Fitting a nanobody to an SH3 domain-containing protein

How does a binder grip a surface where greasy and aromatic side chains lie among charged ones? It must cover the oily parts without stranding a charge away from water. That is the problem at this site of helices and strands on an SH3 domain-containing protein from Paracoccaceae. All structures and binding outcomes here are computed, and none is measured.

Target: MSASAVMAEVTTPQPGTQERGDILDAVRVMVGYDLGGPIEFTGVGLQIENGFGFVQATATRPGGLAINIDETPLVLRDGISPDFIDGTSVQAFITQAGGDWYVHAYAVGATDVWWIGDPYCTDYAAFLPEQAC

Starting nanobody: EVQLQESGGGLVQAGGSLRLSCAASGRIDDDYSMGWFRQAPGKEREFVAEIKWSDDSTYYADSVKGRFTISRDNAKNTVYLQMNSLKPEDTAVYYCAARRIRGVVEFYWGQGTQVTVSS

Here is the predicted structure of the unmutated complex.
């Protein structure tokens, strides 16, 4: 039974740090593409390890105001029925290259738990429930 | 699972043109769109252009409208980005992306191709 020496641990960048801001900005680009801007996040969960990470948040308009789903690009551009959009919760897998964070996969208003299991177990297992992978 | 390979990047003088290609190695069907994002050094990755596989409808960032055209070749599972009237500000790594539109949005990213526009 070999123990893997884990030199890097899952960490949570603190509010107010540059790294947390950079991560949330990267996610905001994609969420803004779906919901239209401006976007603020509440209820932020953020974990990173070894250039990979997982973000969970709720998207709002400035001041914590609700987003009108009917007016968003998801509905108007993509033709997704509002009935298939469950609020503005966000889950995103992120990856780092060259010092910059990118979104690998995400969903807004997901109606299922899409992030649990493959293909995300290869790089993101540390952020998922024990039984997911 | 979709794997994407970009090509066509390079060095070009301002005012010139380049065409990027992105070939997908998985099944792309009407639930997908394909498109392009770009990232300049020190800047966030930004949307450039997208084409829906179902009906060829297209979307462009304001900064490239009128200069860039996205198109596809369904038989080759390939999307193209024709970039005309290039400016130094267009210098970036260009990433091909594919996303499933229905339900959960899943993104697949290429590894990127460098476009450098010299003045």
């Amino acid at each position: 039974m070999s123990a893997s020496a884990v030199m890097a641990e899952v960490t949570t960048p603190q509010p107010g740090t540059q790294e947390r801001g950079d991560i949330l900005d990267a996610v905001r680009v994609m969420v803004g593409y779906d919901l239209g801007g401006p976007i603020e996040f509440t209820g932020v969960g953020l974990q990173i390890e070894n250039g990979f990470g997982f973000v969970q948040a709720t998207a709002t308009r400035p001041g914590g105001l609700a987003i009108n789903i009917d007016e968003t690009p998801l509905v108007l551009r993509d033709g997704i029925s509002p009935d298939f959009i469950d609020g503005t919760s966000v889950q995103a897998f992120i990856t780092q290259a060259g010092g910059d964070w990118y979104v690998h996969a995400y969903a807004v208003g997901a109606t299922d738990v899409w992030w649990i299991g493959d293909p995300y177990c290869t790089d993101y297992a540390a952020f998922l429930p024990e039984q997911a992978c | 699972e979709v794997q994407l390979q970009e090509s066509g990047g390079g060095l070009v003088q301002a005012g010139g043109s380049l065409r990027l290609s992105c070939a997908a190695s998985g099944r792309i069907d009407d639930d997908y769109s394909m498109g392009w994002f770009r990232q300049a050094p020190g800047k966030e990755r930004e949307f450039v252009a997208e084409i829906k596989w179902s009906d060829d409808s297209t979307y462009y960032a304001d900064s490239v409208k009128g200069r860039f055209t996205i198109s596809r070749d369904n038989a080759k599972n390939t999307v193209y980005l024709q970039m005309n009237s290039l400016k130094p500000e267009d210098t970036a790594v260009y990433y091909c992306a594919a996303r499933r539109i229905r339900g959960v949005v899943e993104f697949y990213w290429g590894q990127g191709t460098q476009v450098t526009v010299s003045s």

Numbering runs sequentially along each chain, without an antibody scheme. Every swap is in the binder, and each mutant is built from and compared with the parent sequence, the best design so far.

Problem: Y59 in CDR2 lies against target R77 and hydrogen-bonds to its backbone. R99 in CDR3 rests on target Y33 and forms salt bridges with D34 and D78, though near the like charge of R77. Hypothetically, would Y59→S + R99→F make binding worse or better?

Solution: Worse, by prediction. The mutant has no reliable modelled pose. Phenylalanine cannot form salt bridges and serine is much shorter than tyrosine, so either swap could be responsible.

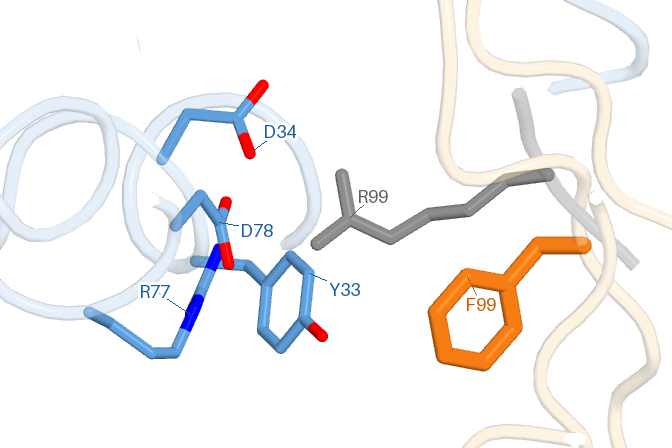
R99→F near target Y33, D34, R77 and D78, with the old side chain gray, the new orange and target residues blue. Only one of the repeated predictions is pictured each time, with dashes for its possible hydrogen bonds; the text goes by what most predictions agree on, which may be fewer bonds.

Problem: V104 in CDR3 touches target W114. Could Y59→T + R99→L + V104→S weaken the interaction?

Solution: Yes, it is predicted to. The pose is uncertain, but leucine lacks arginine's charge and the smaller swaps plausibly give up packing.

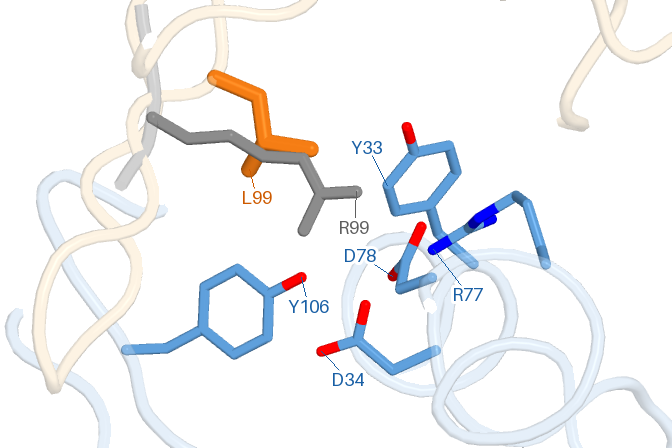
R99→L near target Y33, D34, R77 and D78.

Problem: K52 in CDR2 hydrogen-bonds to the backbone of target R77, and V105 in CDR3 leans on target Y106. Would the K52→R + V105→A mutant bind more weakly or more strongly?

Solution: Probably neither; the predictions are roughly equal. Arginine preserves the charge, which may help, though the pose is too doubtful to say. The parent sequence stays.

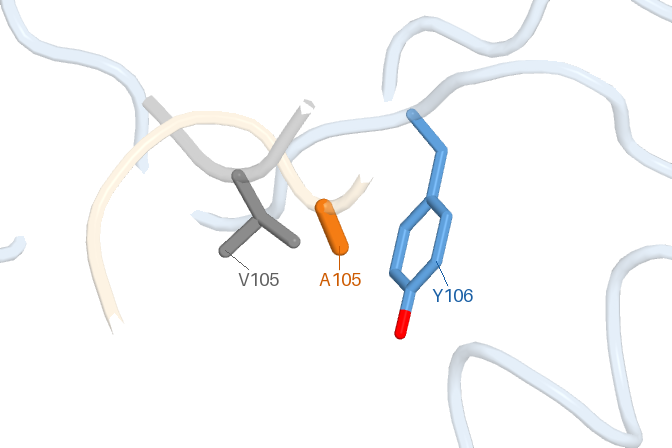
V105→A beside target Y106.

Problem: Hypothetically, would R99→H + V104→L, changing the neighbors of target Y33 and W114, make binding worse or better?

Solution: Worse, in the prediction, with no dependable pose. Histidine is shorter than arginine and mostly neutral, so it probably serves the target's aspartates poorly.

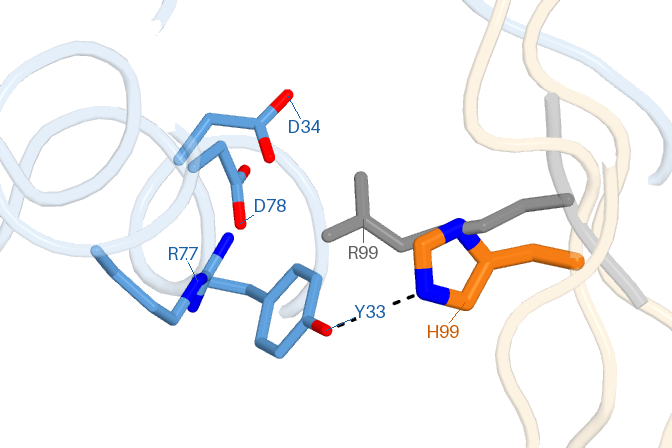
R99→H near target Y33, D34, R77 and D78.

Problem: Could Y59→D + R99→H, with an acid replacing the ring on target R77, weaken the interaction?

Solution: Yes, the computation suggests so. Aspartate might attract arginine, but no trustworthy pose shows such a pairing. Losing either original side chain may be the cost.

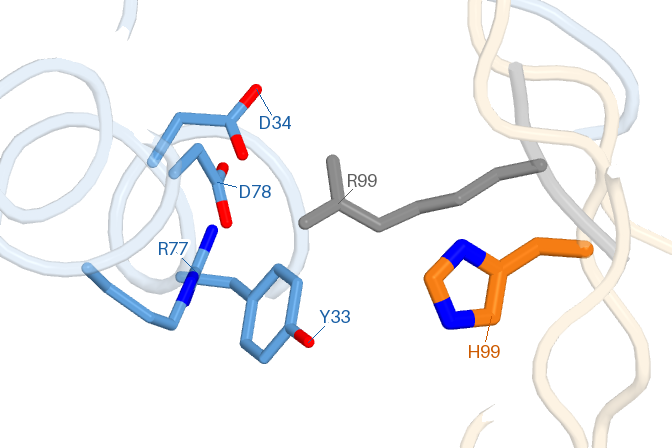
R99→H with target Y33, D34, R77 and D78.

Problem: I101 in CDR3 grazes target D78 and I80, while V105 meets target Y106. Would the I101→T + V105→A mutant bind more weakly or more strongly?

Solution: Probably neither, as modelled, so neither swap is kept. T101 makes no lasting contact. A105 still touches target Y106 and forms a backbone hydrogen bond with it, which needs no large side chain.

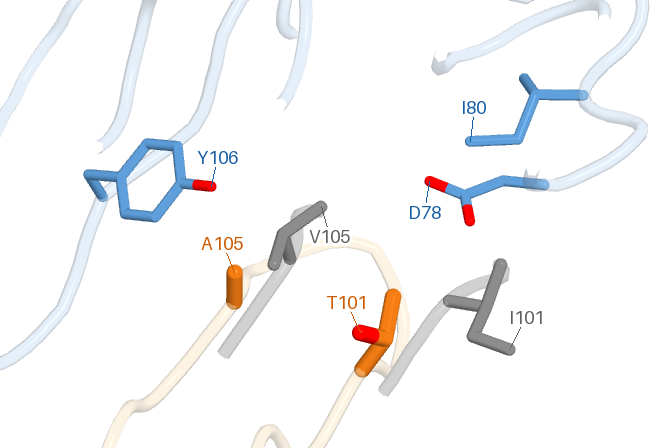
I101→T + V105→A near target D78, I80 and Y106.

Problem: Hypothetically, would K52→Y + R99→H, replacing positive residues near target R77, make binding worse or better?

Solution: Worse, computationally, and the pose is unresolved. R99→H has accompanied other declines, so tyrosine need not be at fault.

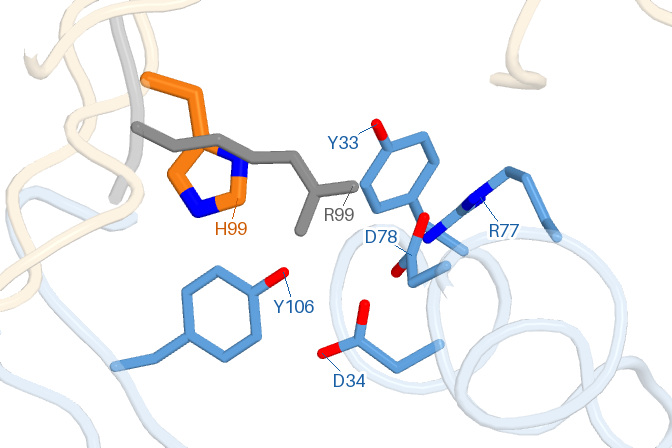
R99→H amid target Y33, D34, R77 and D78.

Problem: F107 in CDR3 sits against target M30 and Y106. Could R99→H + F107→W weaken the interaction?

Solution: Yes, weakening is predicted. Tryptophan might crowd this spot, but without a credible pose its effect cannot be separated from histidine's.

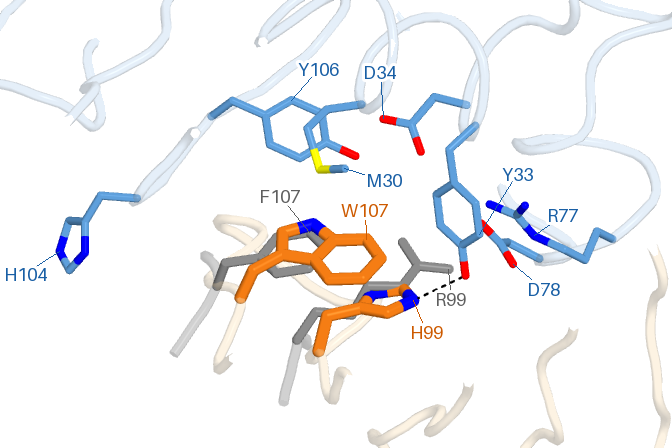
R99→H + F107→W near target M30, Y33, D34, D78 and Y106.

Problem: Y59→R + R99→L puts a positive charge where tyrosine met target R77 and removes one beside the aspartates. Would this mutant bind more weakly or more strongly?

Solution: More weakly, the model suggests, with no settled pose. Repulsion from target R77 is possible, although loss of R99 is the common thread in the declines so far.

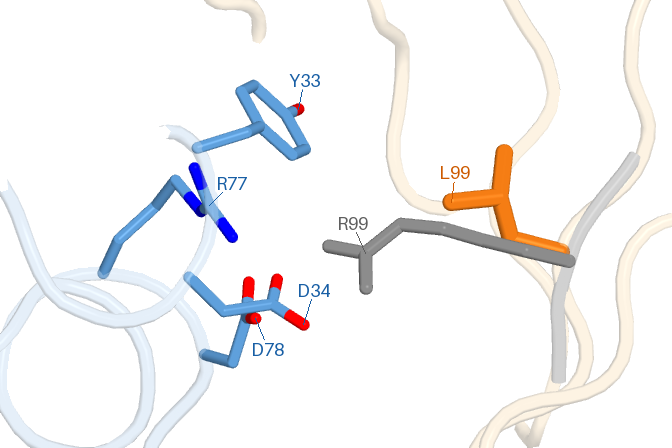
R99→L, overlaid on the parent's pose, near target Y33, D34, R77 and D78.

Problem: D31 in CDR1 has no stable target contact, and V105 rests on target Y106. Hypothetically, would D31→T + V105→I make binding worse or better?

Solution: Far better, by prediction, and this becomes the parent sequence. I105 reaches target L74 as well as Y106, with a backbone hydrogen bond to the latter, and F107 now also touches target V103. A105 made that bond without a gain, so fuller hydrophobic packing is the likelier explanation. T31 makes no steady contact but could contribute indirectly.

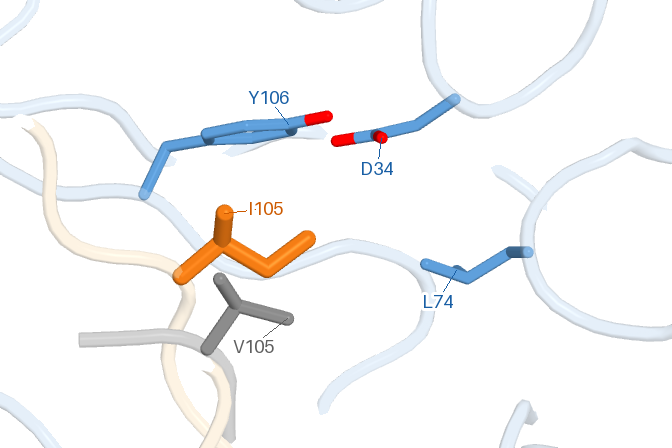
V105→I near target D34, L74 and Y106.

Problem: K52 bonds to the backbone of target R77, and R102 in CDR3 has no persistent contact. F107 lies on target M30, V103 and Y106, with a backbone bond to H104. Could K52→W + R102→G + F107→I weaken the interaction?

Solution: Unlikely; it is predicted to strengthen it, and all three swaps carry forward. W52 settles against target D78, I107 keeps phenylalanine's contacts, and G102 remains unengaged. Binder E44 gains a salt bridge with target R28. Near target D78, binder E50 escapes a like-charge clash, while R99 loses its salt bridge and I101 its packing. This rearrangement may help overall, but no single swap can be credited.

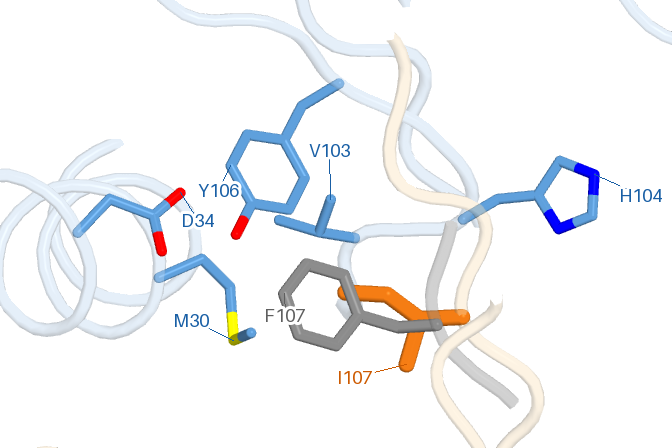
F107→I near target M30, V103, H104 and Y106.

Problem: Neither S33 in CDR1 nor I101 now holds a steady target contact. Would the S33→A + I101→L mutant bind more weakly or more strongly?

Solution: Much more strongly, as computed, making it the parent sequence. The new residues make no steady contact either, so contacts do not explain the gain. Perhaps the swaps favor a better loop shape.

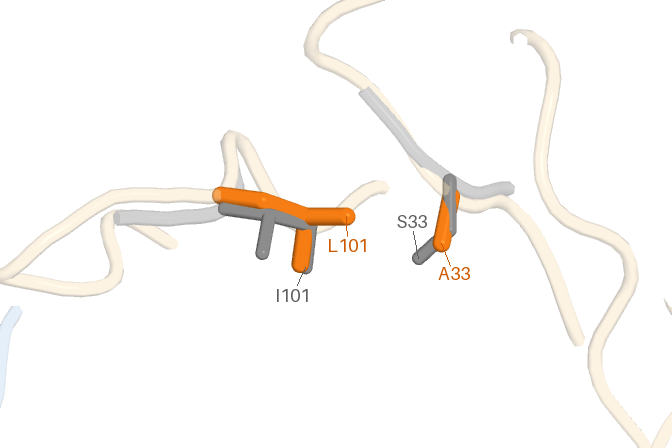
S33→A + I101→L, with no target residue near enough to draw.

Problem: Y59 lies on target R77, G103 in CDR3 skims target Y106 and A107, and I107 covers target M30, V103 and Y106. Hypothetically, would Y59→S + G103→A + I107→L make binding worse or better?

Solution: Far worse, in the model. L107 retains isoleucine's contacts, but S59 only brushes target Y33 and R77, A103 only brushes A107, and binder Y95 leaves target Y102. Losing the ring at 59 is a plausible cause, as is a less flexible loop.

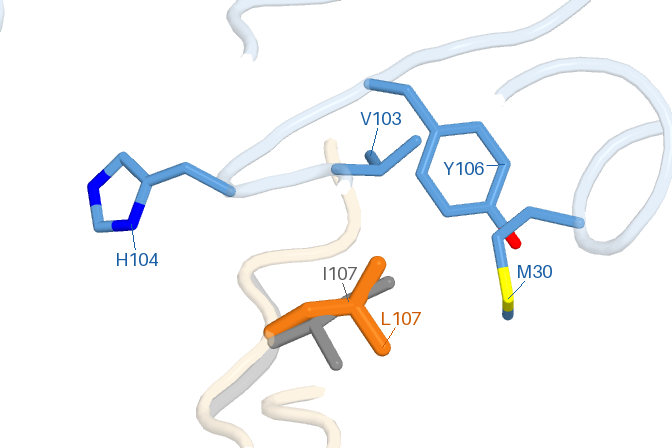
I107→L near target M30, V103, H104 and Y106.

Problem: Y59 packs against target R77, and I105 against target Y106, to which its backbone also bonds. Could Y59→L + I105→Y weaken the interaction?

Solution: Yes, a large loss is predicted. Y105 keeps those contacts, reaches target L74 and hydrogen-bonds to D78, and binder Y108 gains target H104. However, L59 shifts from target R77 to Y33, and W52 leaves D78. The added contacts apparently cannot offset the disruption in CDR2.

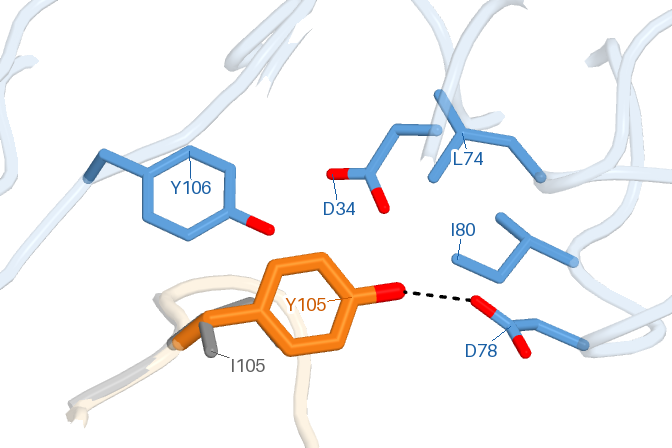
I105→Y near target L74, D78, I80 and Y106.

Problem: E106 in CDR3 lightly touches target H104, A105 and Y120, beside I107 on its hydrophobic patch, and Y59 rests on target R77. Would the Y59→H + E106→I + I107→V mutant bind more weakly or more strongly?

Solution: Much more weakly, by prediction. H59 scarcely meets target R77, and I106 just grazes target A105. V107 keeps target Y106 but loses M30, V103 and the backbone bond to H104, suggesting that valine is too short.

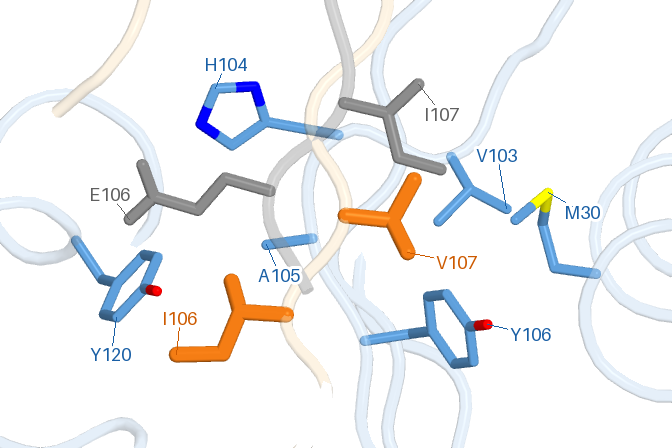
E106→I + I107→V near target M30, V103, H104, A105, Y106 and Y120.

Problem: W52 touches target D78, R99 lies on target Y33 near R77, and I107 spans target M30, V103 and Y106. Hypothetically, would W52→F + R99→D + I107→L make binding worse or better?

Solution: Far worse, as modelled, with no reliable pose. Aspartate may lose the packing on target Y33 and repel nearby acids, though the other swaps could share the blame.

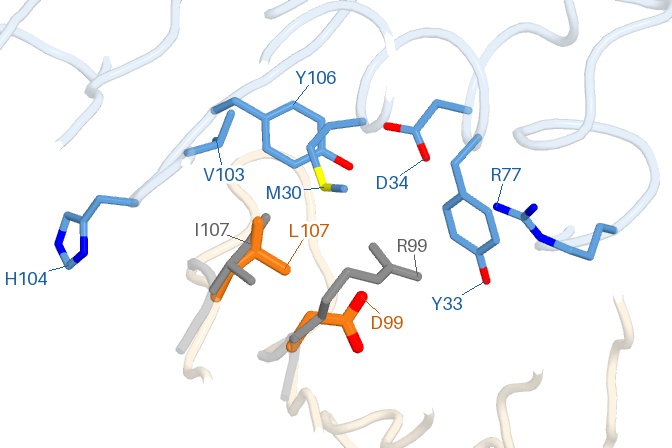
R99→D + I107→L near target M30, Y33, D34, R77 and Y106.

The best design carries D31→T + S33→A + K52→W + I101→L + R102→G + V105→I + F107→I. It is predicted to bind far better than the start, with a confidently modelled interface.

Final nanobody: EVQLQESGGGLVQAGGSLRLSCAASGRIDDTYAMGWFRQAPGKEREFVAEIWWSDDSTYYADSVKGRFTISRDNAKNTVYLQMNSLKPEDTAVYYCAARRLGGVIEIYWGQGTQVTVSS

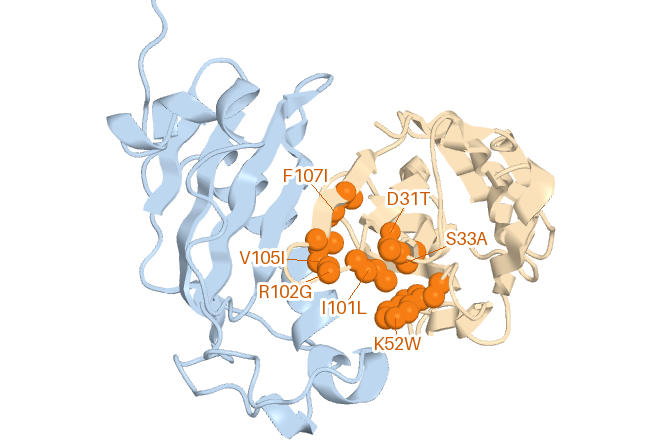
The final complex, with the target pale blue, the binder pale orange and changed side chains as orange spheres.

What does this target want? The predictions favor hydrophobic CDR3 side chains along its strand: isoleucines at 105 and 107 on target Y106, with backbone bonds to Y106 and H104, and V104 on target W114. Binder F37, I107 and W109 cover target M30, while R45, Y95 and W109 meet target Y102. Binder F47, E50 and R99 surround target Y33, Y59 and W52 lay rings against target R77 and D78, and E44 pairs with target R28. Away from the contacts, the predictions favor keeping A33 and L101 together.

They argue against replacing R99 or Y59, since every mutant that did so fared worse, although always alongside other swaps. They also caution against valine at 107, and against tyrosine at 105 merely for its added contacts.